# Shaping an antibody against the SEA domain of transmembrane protease serine 11A

The target is the SEA domain of human transmembrane protease serine 11A.

Target sequence: KKEYYHGSFKILDPQINNNFGQSNTYQLKDLRETTENLVDEIFIDSAWKKNYIKNQVVRLTPEEDGVKVDVIMVFQFPSTEQRAVREKKIQSILNQKIRNLRALPINASSVQVNAMSS

Starting antibody Fv, with VH and VL each numbered sequentially: VH: EVQLVQSGAEVKKPGASVKVSCKASGYTFTLYDIHWVRQAPGQGLEWIGGISILFSYTKYRQKFQGRVTMTADTSTSTVYMELSSLRSEDTAVYYCARMIVGSDEDGNYDGEDVWGQGTLVTVSS VL: DVQVTQSPSSLSASVGDRVTITCRSSQSLLDSNGYNYLSWYLHKPGKAPQLLIYEASNRASGVPDRFSGSGSGTDFTLTISSLQPEDFATYYCMQALSDPDTFGQGTKVEIK

Co-folded model of the target and the binder:
């Protein structure tokens, strides 16, 4: 059965419209695609690889010190009985992987995941 | 098996540049940062900077800002560190590393620290 | 920059001794989620640094039980409960909460 999860997190970027460092170029359109790739790789590289289907970044919201990302993640599980446990595990996987990407300024404490109703 | 393999030793004159490579294997290259750390003779460890591969985002220690450039080539799973305007004080062993600061719960499968073998860069006139 | 300072700078000990090394940070390394961004490394000449402890108290894979870390916030301790001949090395703490990453000056442990 397909289960849908909404995730959100904040990329800290006080100069979102400018390059960060001399070797970086950063634009919102590239950010969407790169973030989708990141989320794909996080779950493909996790214990839930066979349950993971896809994600889509559905909104990027510029804020004073960065960009808020909203993403829909799609998984397949045998039943919905353990949805609350899965919600917490998905959040844990995201949080732990993001925390180790320290060269990228993502606020790991901003990671939230909520199961979506069908 | 997770490995980081660096290019060989270099001898350079002051004012020149050096570019050290670090080839990764055995893991999802784009999912982890690569950091560079050096040790000069008789000195401690010094962090130089790091790169987020997928985003091509870099952070450098301020003393190296303007002299160091880190890049990645995802087709070859290789990170490069270039240091310019070399001085004798830049003589050191340079390491690339996939460094962790936290585990994932249940010992998820890629949570280990991995270091390259080191590259000696000697700057002498 | 966040400074981390180790004590002592060097020590000599016998096999079987309990060894304690401290690391003090100029700022708290505890984040809002309760994680301490403090690691301990072992470094031997001619070899790459080896992670011993991450998150202040978690032992890295393959690290013997005699190594333990403790502390939170600004004060941290690495303990070797029973020193072995292979533990002759220089030990570094490193903070990774705030840019740039910074290492302590190192503690050289010599076996008598």
């Amino acid at each position: 059965k397909k289960e849908y999860y909404h995730g959100s997190f904040k990329i800290l970027d006080p100069q979102i419209n400018n390059n960060f460092g001399q070797s970086n170029t950063y634009q919102l359109k590239d950010l969407r695609e790169t973030t989708e790739n990141l989320v794909d790789e996080i779950f493909i590289d996790s214990a839930w690889k066979k349950n993971y289907i896809k994600n889509q970044v559905v909104r990027l919201t510029p804020e004073e010190d960065g960009v808020k990302v909203d993403v829909i993640m799609v998984f397949q599980f045998p039943s919905t009985e353990q949805r609350a446990v899965r919600e917490k595990k998905i959040q844990s996987i995201l949080n732990q992987k993001i925390r180790n990407l320290r060269a990228l300024p993502i606020n790991a404490s901003s990671v939230q995941v909520n199961a979506m109703s069908s | 098996e997770v490995q980081l393999v660096q290019s060989g030793a270099e001898v350079k004159k002051p004012g020149a540049s050096v570019k050290v490579s670090c080839k990764a294997s055995g893991y999802t290259f784009t999912l982890y940062d690569i950091h560079w750390v050096r040790q000069a003779p008789g000195q401690g460890l010094e962090w130089i900077g790091g790169i987020s591969i997928l985003f091509s985002y870099t952070k450098y220690r301020q003393k190296f800002q303007g002299r160091v450039t880190m890049t990645a080539d995802t087709s070859t799973s290789t990170v490069y560190m270039e240091l310019s305007s070399l001085r004798s004080e830049d003589t050191a062993v340079y390491y690339c590393a996939r460094m962790i600061v936290g585990s994932d719960e249940d010992g998820n499968y890629d949570g280990e620290d991995v270091w390259g073998q080191g590259t000696l860069v000697t700057v002498s006139s | 920059d966040v400074q981390v300072t180790q004590s002592p700078s060097s020590l000599s000990a016998s096999v079987g001794d309990r060894v304690t090394i401290t690391c003090r940070s100029s700022q708290s390394l505890l984040d809002s989620n309760g994680y301490n961004y403090l690691s301990w490394y072992l470094h031997k000449p001619g070899k790459a640094p080896q992670l011993l402890i991450y998150e202040a108290s978690n032992r890295a894979s393959g690290v013997p039980d005699r190594f333990s870390g403790s502390g939170s916030g600004t004060d941290f301790t690495l303990t070797i409960s029973s020193l072995q001949p292979e533990d002759f090395a220089t030990y570094y703490c490193m903070q990774a909460l705030s840019d740039p990453d910074t290492f302590g000056q190192g503690t050289k442990v010599e076996i008598k």

All structures and binding effects here are model predictions, so experiments might show something different.

## CDR-H3 and the edge of CDR-L3

The first candidate is VH Y109F. Versus the starting design, our initial baseline, it is predicted to bind about equally well. The tyrosine has no steady contact with the target, while phenylalanine, which lacks the hydroxyl, rests against target D45 and K97. Nearby, the backbone of VH G102 gains a hydrogen bond to target Q96, but VH D104 stops packing against that residue. These shifts may cancel out, and the mutation is not kept.

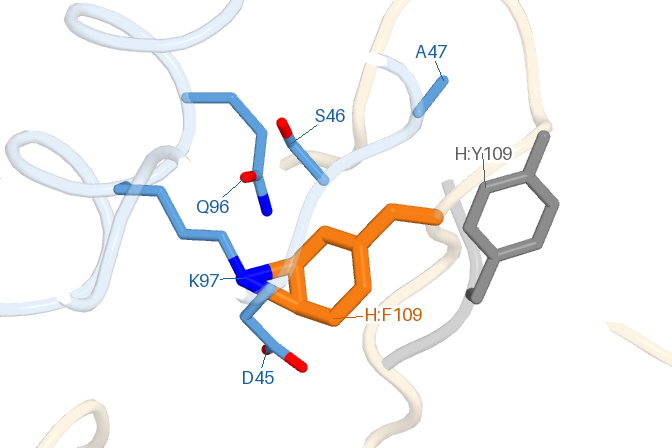
VH Y109F beside target D45, Q96 and K97, with the old side chain in gray, the new one in orange and target residues in blue. In every panel, a dashed line is a polar contact in that particular model; the text counts only contacts that most of the models share.

Next comes VL D101W, whose computed binding is probably weaker than the baseline's. The aspartate forms a salt bridge with target R102. Tryptophan is bulky and neutral, so it cannot pair with that charge, which may explain the apparent loss. Its own placement is uncertain, and the aspartate stays.

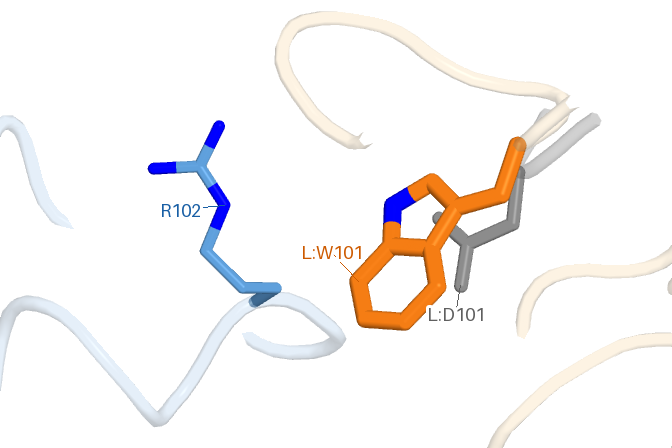
VL D101W with target R102.

## Across the heavy- and light-chain loops

Where VH T30R, D104S and E105H are made with VL Y35N, predicted affinity slips. In the baseline, VH T30 hydrogen-bonds to target E41, the backbones of VH D104 and E105 bond to target Q96, and VL Y35 lies against target R99. The candidate cannot be placed reliably. Removing acids and an aromatic ring near a basic stretch of the target could be costly, but no single mutation can be blamed.

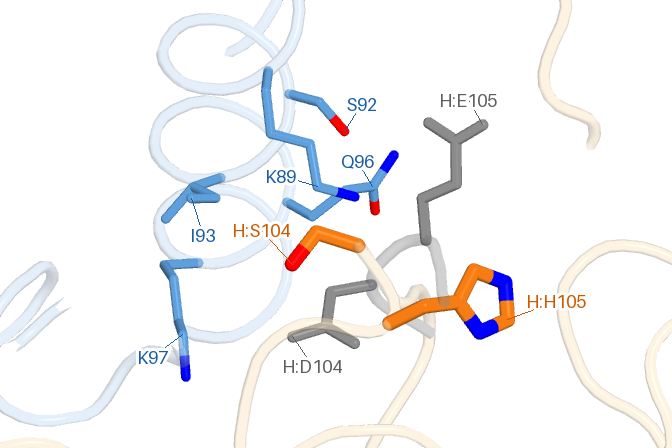
VH D104S and E105H with target K89, S92, Q96 and K97.

Versus the baseline, the combination of VH L31K, K59F, G102N and D104L is predicted to bind far worse. VH L31 normally nestles among target E41, I42, D45 and K97. VH K59 hydrogen-bonds to the backbone of target R102, while VH G102 and D104 use their own backbones to reach target N100 and Q96, respectively. The new arrangement is unclear, though phenylalanine cannot supply lysine's side-chain hydrogen bond, and replacing glycine may restrict the loop's shape.

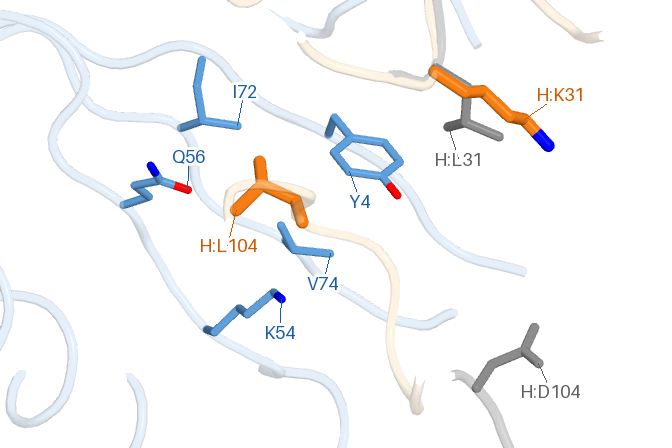
VH D104L and L31K with target Y4, K54 and Q56, the old binder overlaid on the new pose.

The next candidate assessed carries VH T30G, H35Y and V101H plus VL D101Q; in the model, it binds far less strongly than the baseline. Much of this change centers on target R102, which lies against VH V101, grazes VH H35 and pairs with VL D101. Larger rings and a lost negative charge could spoil that site, while glycine removes the hydroxyl available to target E41. Without a dependable structure, this remains an inference.

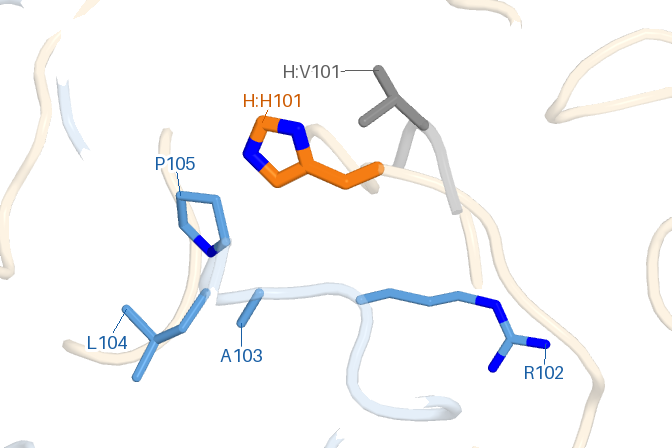
VH V101H with target R102 through P105, the old binder overlaid on the new pose.

With VH L54T and Y109F alongside VL N33D and A96S, predicted affinity falls steeply. In the baseline, VH L54 covers target T34, N37 and L38, VL A96 meets target R102, and VL N33 only skims the surface. The new contacts are unresolved. Since VH Y109F alone changes little, suspicion falls on the other mutations or on the combination. None is kept.

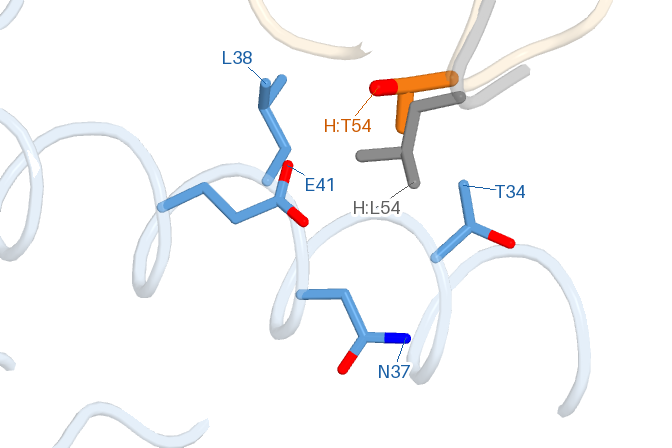
VH L54T with target T34, N37, L38 and E41.

## Charges around target D45 and R99

Versus the baseline, VH D110V is predicted to bind far worse. The aspartate sits close to target D45, so removing it should in principle relieve a repulsion. The contacts do not explain the loss, and the valine variant has no trustworthy pose. One possibility is that the aspartate helps CDR-H3 hold its shape.

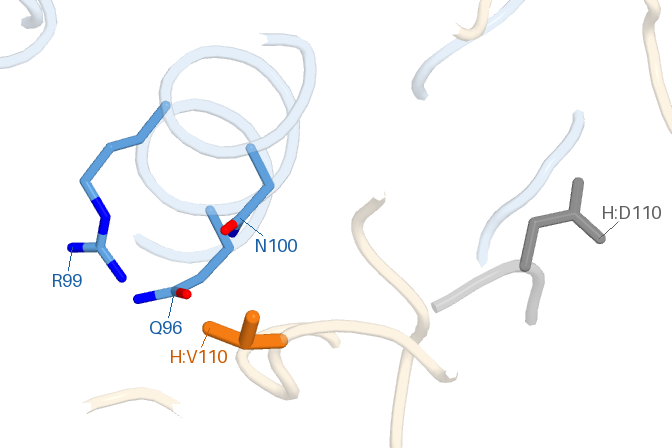
VH D110V with target Q96, R99 and N100, the old binder overlaid on the new pose.

When VL Y35D is assessed, its modelled binding is far weaker than the baseline's. Tyrosine offers target R99 a broad surface to lean on. Aspartate has a complementary charge but is much shorter, and that arginine already has a salt-bridge partner in VL E55. The new geometry is uncertain, but the result suggests that the ring is worth more here than another acid.

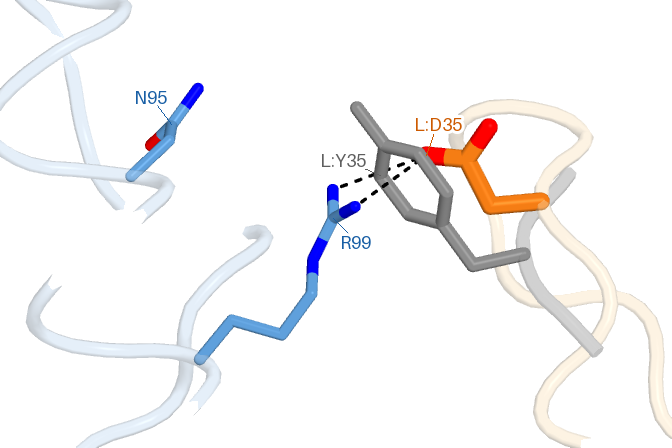
VL Y35D with target N95 and R99.

## CDR-H2 and its neighboring loops

Where VH Y57V, D104N and Y109F join VL D101W, computed affinity drops sharply. The mutations remove the ring that contacts target P105 and the acid that pairs with target R102, and alter a residue next to target Q96. The model finds no convincing fit. VL D101W already looks unfavorable alone, though its share of this larger loss is unknown.

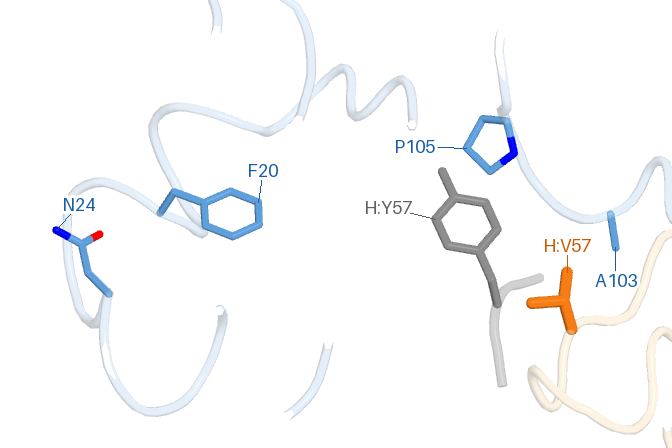
VH Y57V with target F20, N24, A103 and P105.

Compared with the baseline, VH L54I, T58A, M99L and G102N together are predicted to bind worse. VH L54 originally lies along the target helix bearing T34 and L38, whereas VH T58 and M99 have little or no target contact. The backbone of VH G102 bonds to target N100 and may need glycine's flexibility to do so. However, VH G102N is not isolated and the new pose is unreliable. The starting design remains the baseline.

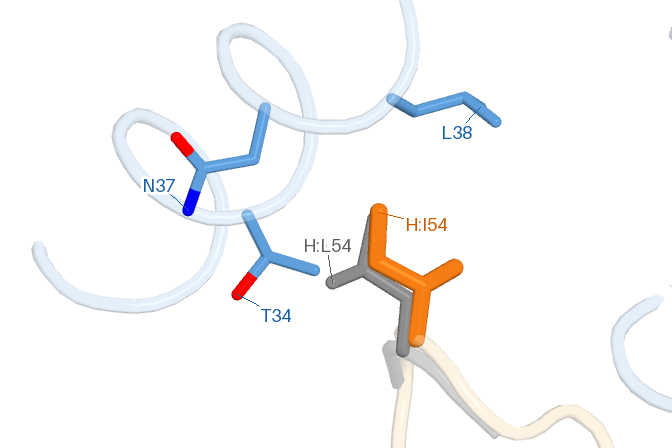
VH L54I with target T34, N37 and L38.

## CDR-H1, CDR-H2 and the helix around target L38

Assessed on its own, VH T28N is expected to bind about as strongly as the baseline. Threonine's packing against target E41 gives way to a hydrogen bond from asparagine. Elsewhere, VH Y57 gains a hydrogen bond to target D13, while VH L31 loses contact with target I42 and VH S52 with target A103 and L104. The trade appears even, and the mutation is left behind.

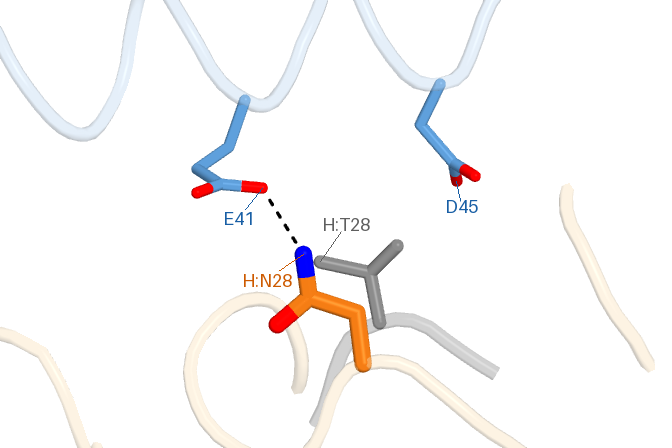
VH T28N with target E41 and D45.

Where VH L31I is made, predicted affinity climbs slightly. Leucine contacts target E41, I42, D45 and K97. Isoleucine keeps the acidic neighbors and exchanges the others for target L38. It is similarly hydrophobic but branches closer to the backbone, which may fit this helix a little better. This candidate becomes the baseline.

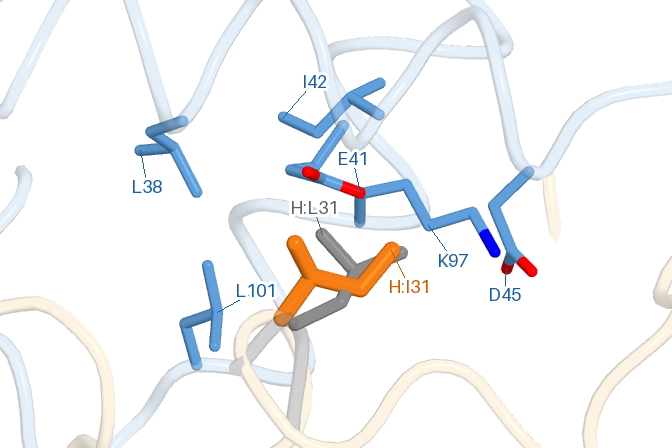
VH L31I with target L38, E41, I42, D45 and K97.

Versus that baseline, VH S52W, F55Y and S103Y with VL N33R are predicted to bind far worse. Every replacement is larger. The small VH S52 sits against target A103 and L104, where tryptophan may not fit, and VH F55 meets target T34, L38 and L104, where a hydroxyl could be costly to bury. VH S103 bonds through its backbone to target R99, and VL N33 is peripheral. With no clear pose, crowding is only a plausible explanation, and the set is dropped.

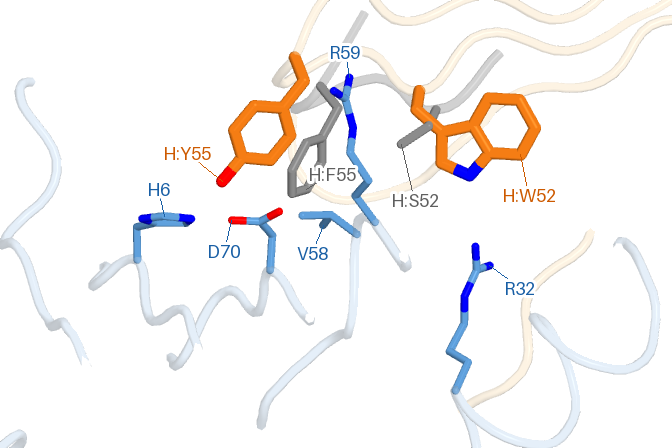
VH F55Y and S52W with target H6, R32, V58, R59 and D70, the old binder overlaid on the new pose.

The next candidate combines the reversion VH I31L with VH L54T, S56G and S103D; its computed binding is stronger than the baseline's. The restored leucine again meets target I42 in place of L38. VH T54 only brushes the helix that leucine covered, while neighboring VH F55 gains contact with target T35. VH G56, like the serine before it, has no steady target contact. Hydrogen bonds from VH Y32 to target D45 and from VH H35 to target R102 are lost.

VH D103 keeps the backbone bond to target R99, and its charge may suit this basic region, while glycine may ease the CDR-H2 turn. The contacts alone do not explain the gain, and no mutation can take sole credit. The whole set carries forward, including VH L54T, which earlier belonged to a much poorer candidate.

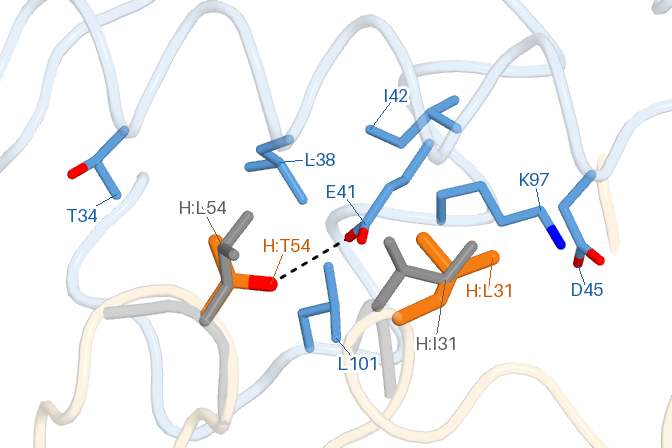
VH I31L and L54T with target T34, L38, E41, I42 and D45.

## Around target N100 to P105

Where VH Y57L is made, predicted affinity plunges. In the current baseline, the tyrosine lies against target D13, L104 and P105 and also hydrogen-bonds to that aspartate. Leucine offers neither a flat ring nor a hydroxyl. Its placement is unresolved, but hydrophobicity alone seems insufficient here, and tyrosine stays.

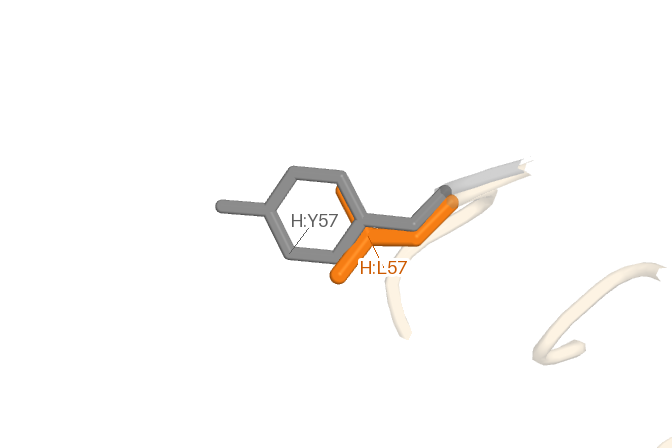
VH Y57L with the old binder overlaid on the new pose and no target residue close enough to draw.

Versus the baseline, VH S52N is predicted to bind better. Asparagine touches target A103 and L104 just as serine does, perhaps filling the space more snugly. The new contacts appear in CDR-H3, where VH V101 settles against target N100 and VH N108 hydrogen-bonds to target D45. Part of the benefit may therefore come from a small adjustment in how the antibody sits. The mutation joins the baseline.

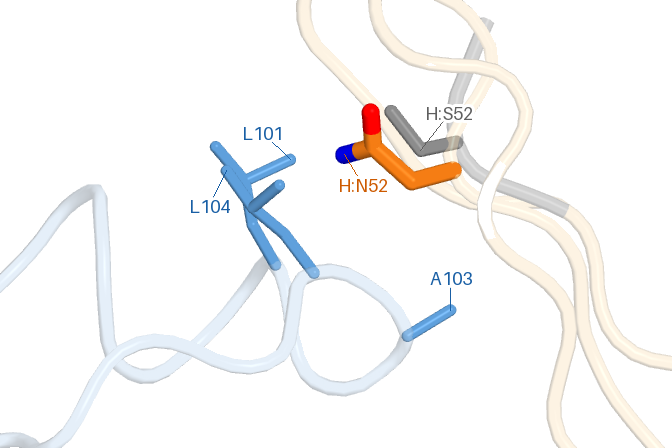
VH S52N with target L101, A103 and L104.

When VH M99D, I100E, G102T and Y109L are assessed together, modelled binding is far weaker than the baseline's. The original residues surround target N100: VH M99 and I100 touch it lightly, VH G102 bonds to it through the backbone, and VH Y109 now rests against it. No reliable complex emerges. Swapping hydrophobic residues for acids and glycine for a branched residue may distort CDR-H3, and the set is not adopted.

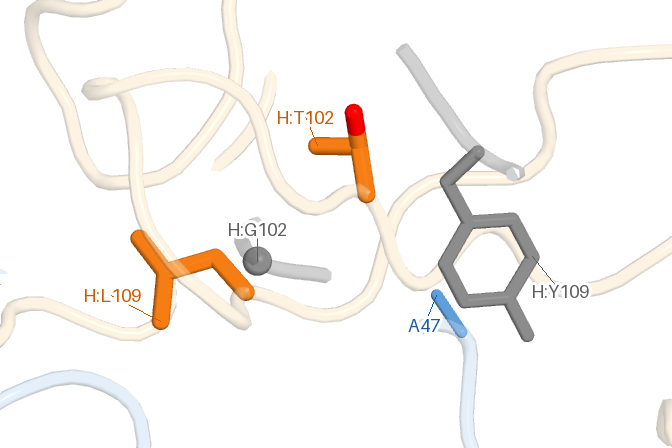
VH G102T and Y109L with target A47, the old binder overlaid on the new pose.

## The whole interface

The best design carries VH S52N, L54T, S56G and S103D, with VL unchanged. It is predicted to bind far better than the start, with moderate confidence in the modelled interface.

Final sequence: VH: EVQLVQSGAEVKKPGASVKVSCKASGYTFTLYDIHWVRQAPGQGLEWIGGINITFGYTKYRQKFQGRVTMTADTSTSTVYMELSSLRSEDTAVYYCARMIVGDDEDGNYDGEDVWGQGTLVTVSS VL: DVQVTQSPSSLSASVGDRVTITCRSSQSLLDSNGYNYLSWYLHKPGKAPQLLIYEASNRASGVPDRFSGSGSGTDFTLTISSLQPEDFATYYCMQALSDPDTFGQGTKVEIK

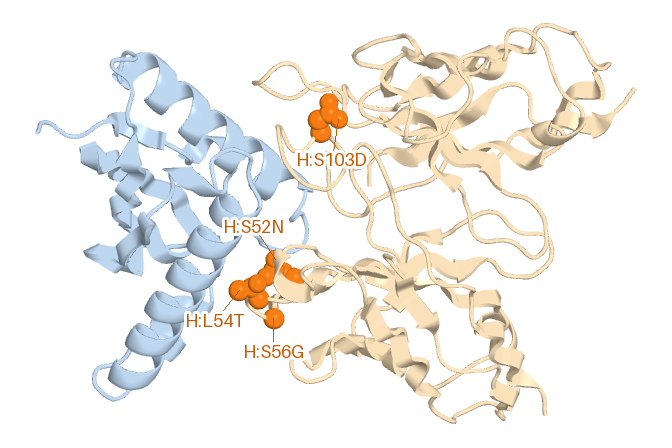
The final complex, with the target in pale blue, the binder in pale orange and side chains that differ from the start as orange spheres.

The predictions favor aromatic residues in CDR-H2. VH F55 covers the largely hydrophobic patch of target L31, T34, T35, L38 and L104, while VH Y57 combines packing with a hydrogen bond to target D13. Beside them, asparagine is preferred to serine at VH 52. In CDR-H1, a branched hydrophobic residue suits VH 31, VH T30 hydrogen-bonds to target E41, and VH D33 holds the backbone of target R102 and A103.

They also favor giving the target's arginines both an acid and a surface to lie against: VL E55 and Y35 for target R99, and VL D101 with VL A96 and VH V101 for target R102. In CDR-H3, the backbones of VH V101 and G102 engage target N100, and the acidic VH D104, E105 and D106 pair with target K97 and K89.

The clearest mutations to avoid are VH Y57L, VH D110V and VL Y35D, and probably VL D101W. Replacing VH G102 or putting a large ring at VH 52 also looks risky, though that evidence comes only from combinations. Overall, the predictions favor keeping the aromatic contacts and acidic partners while making modest changes around them.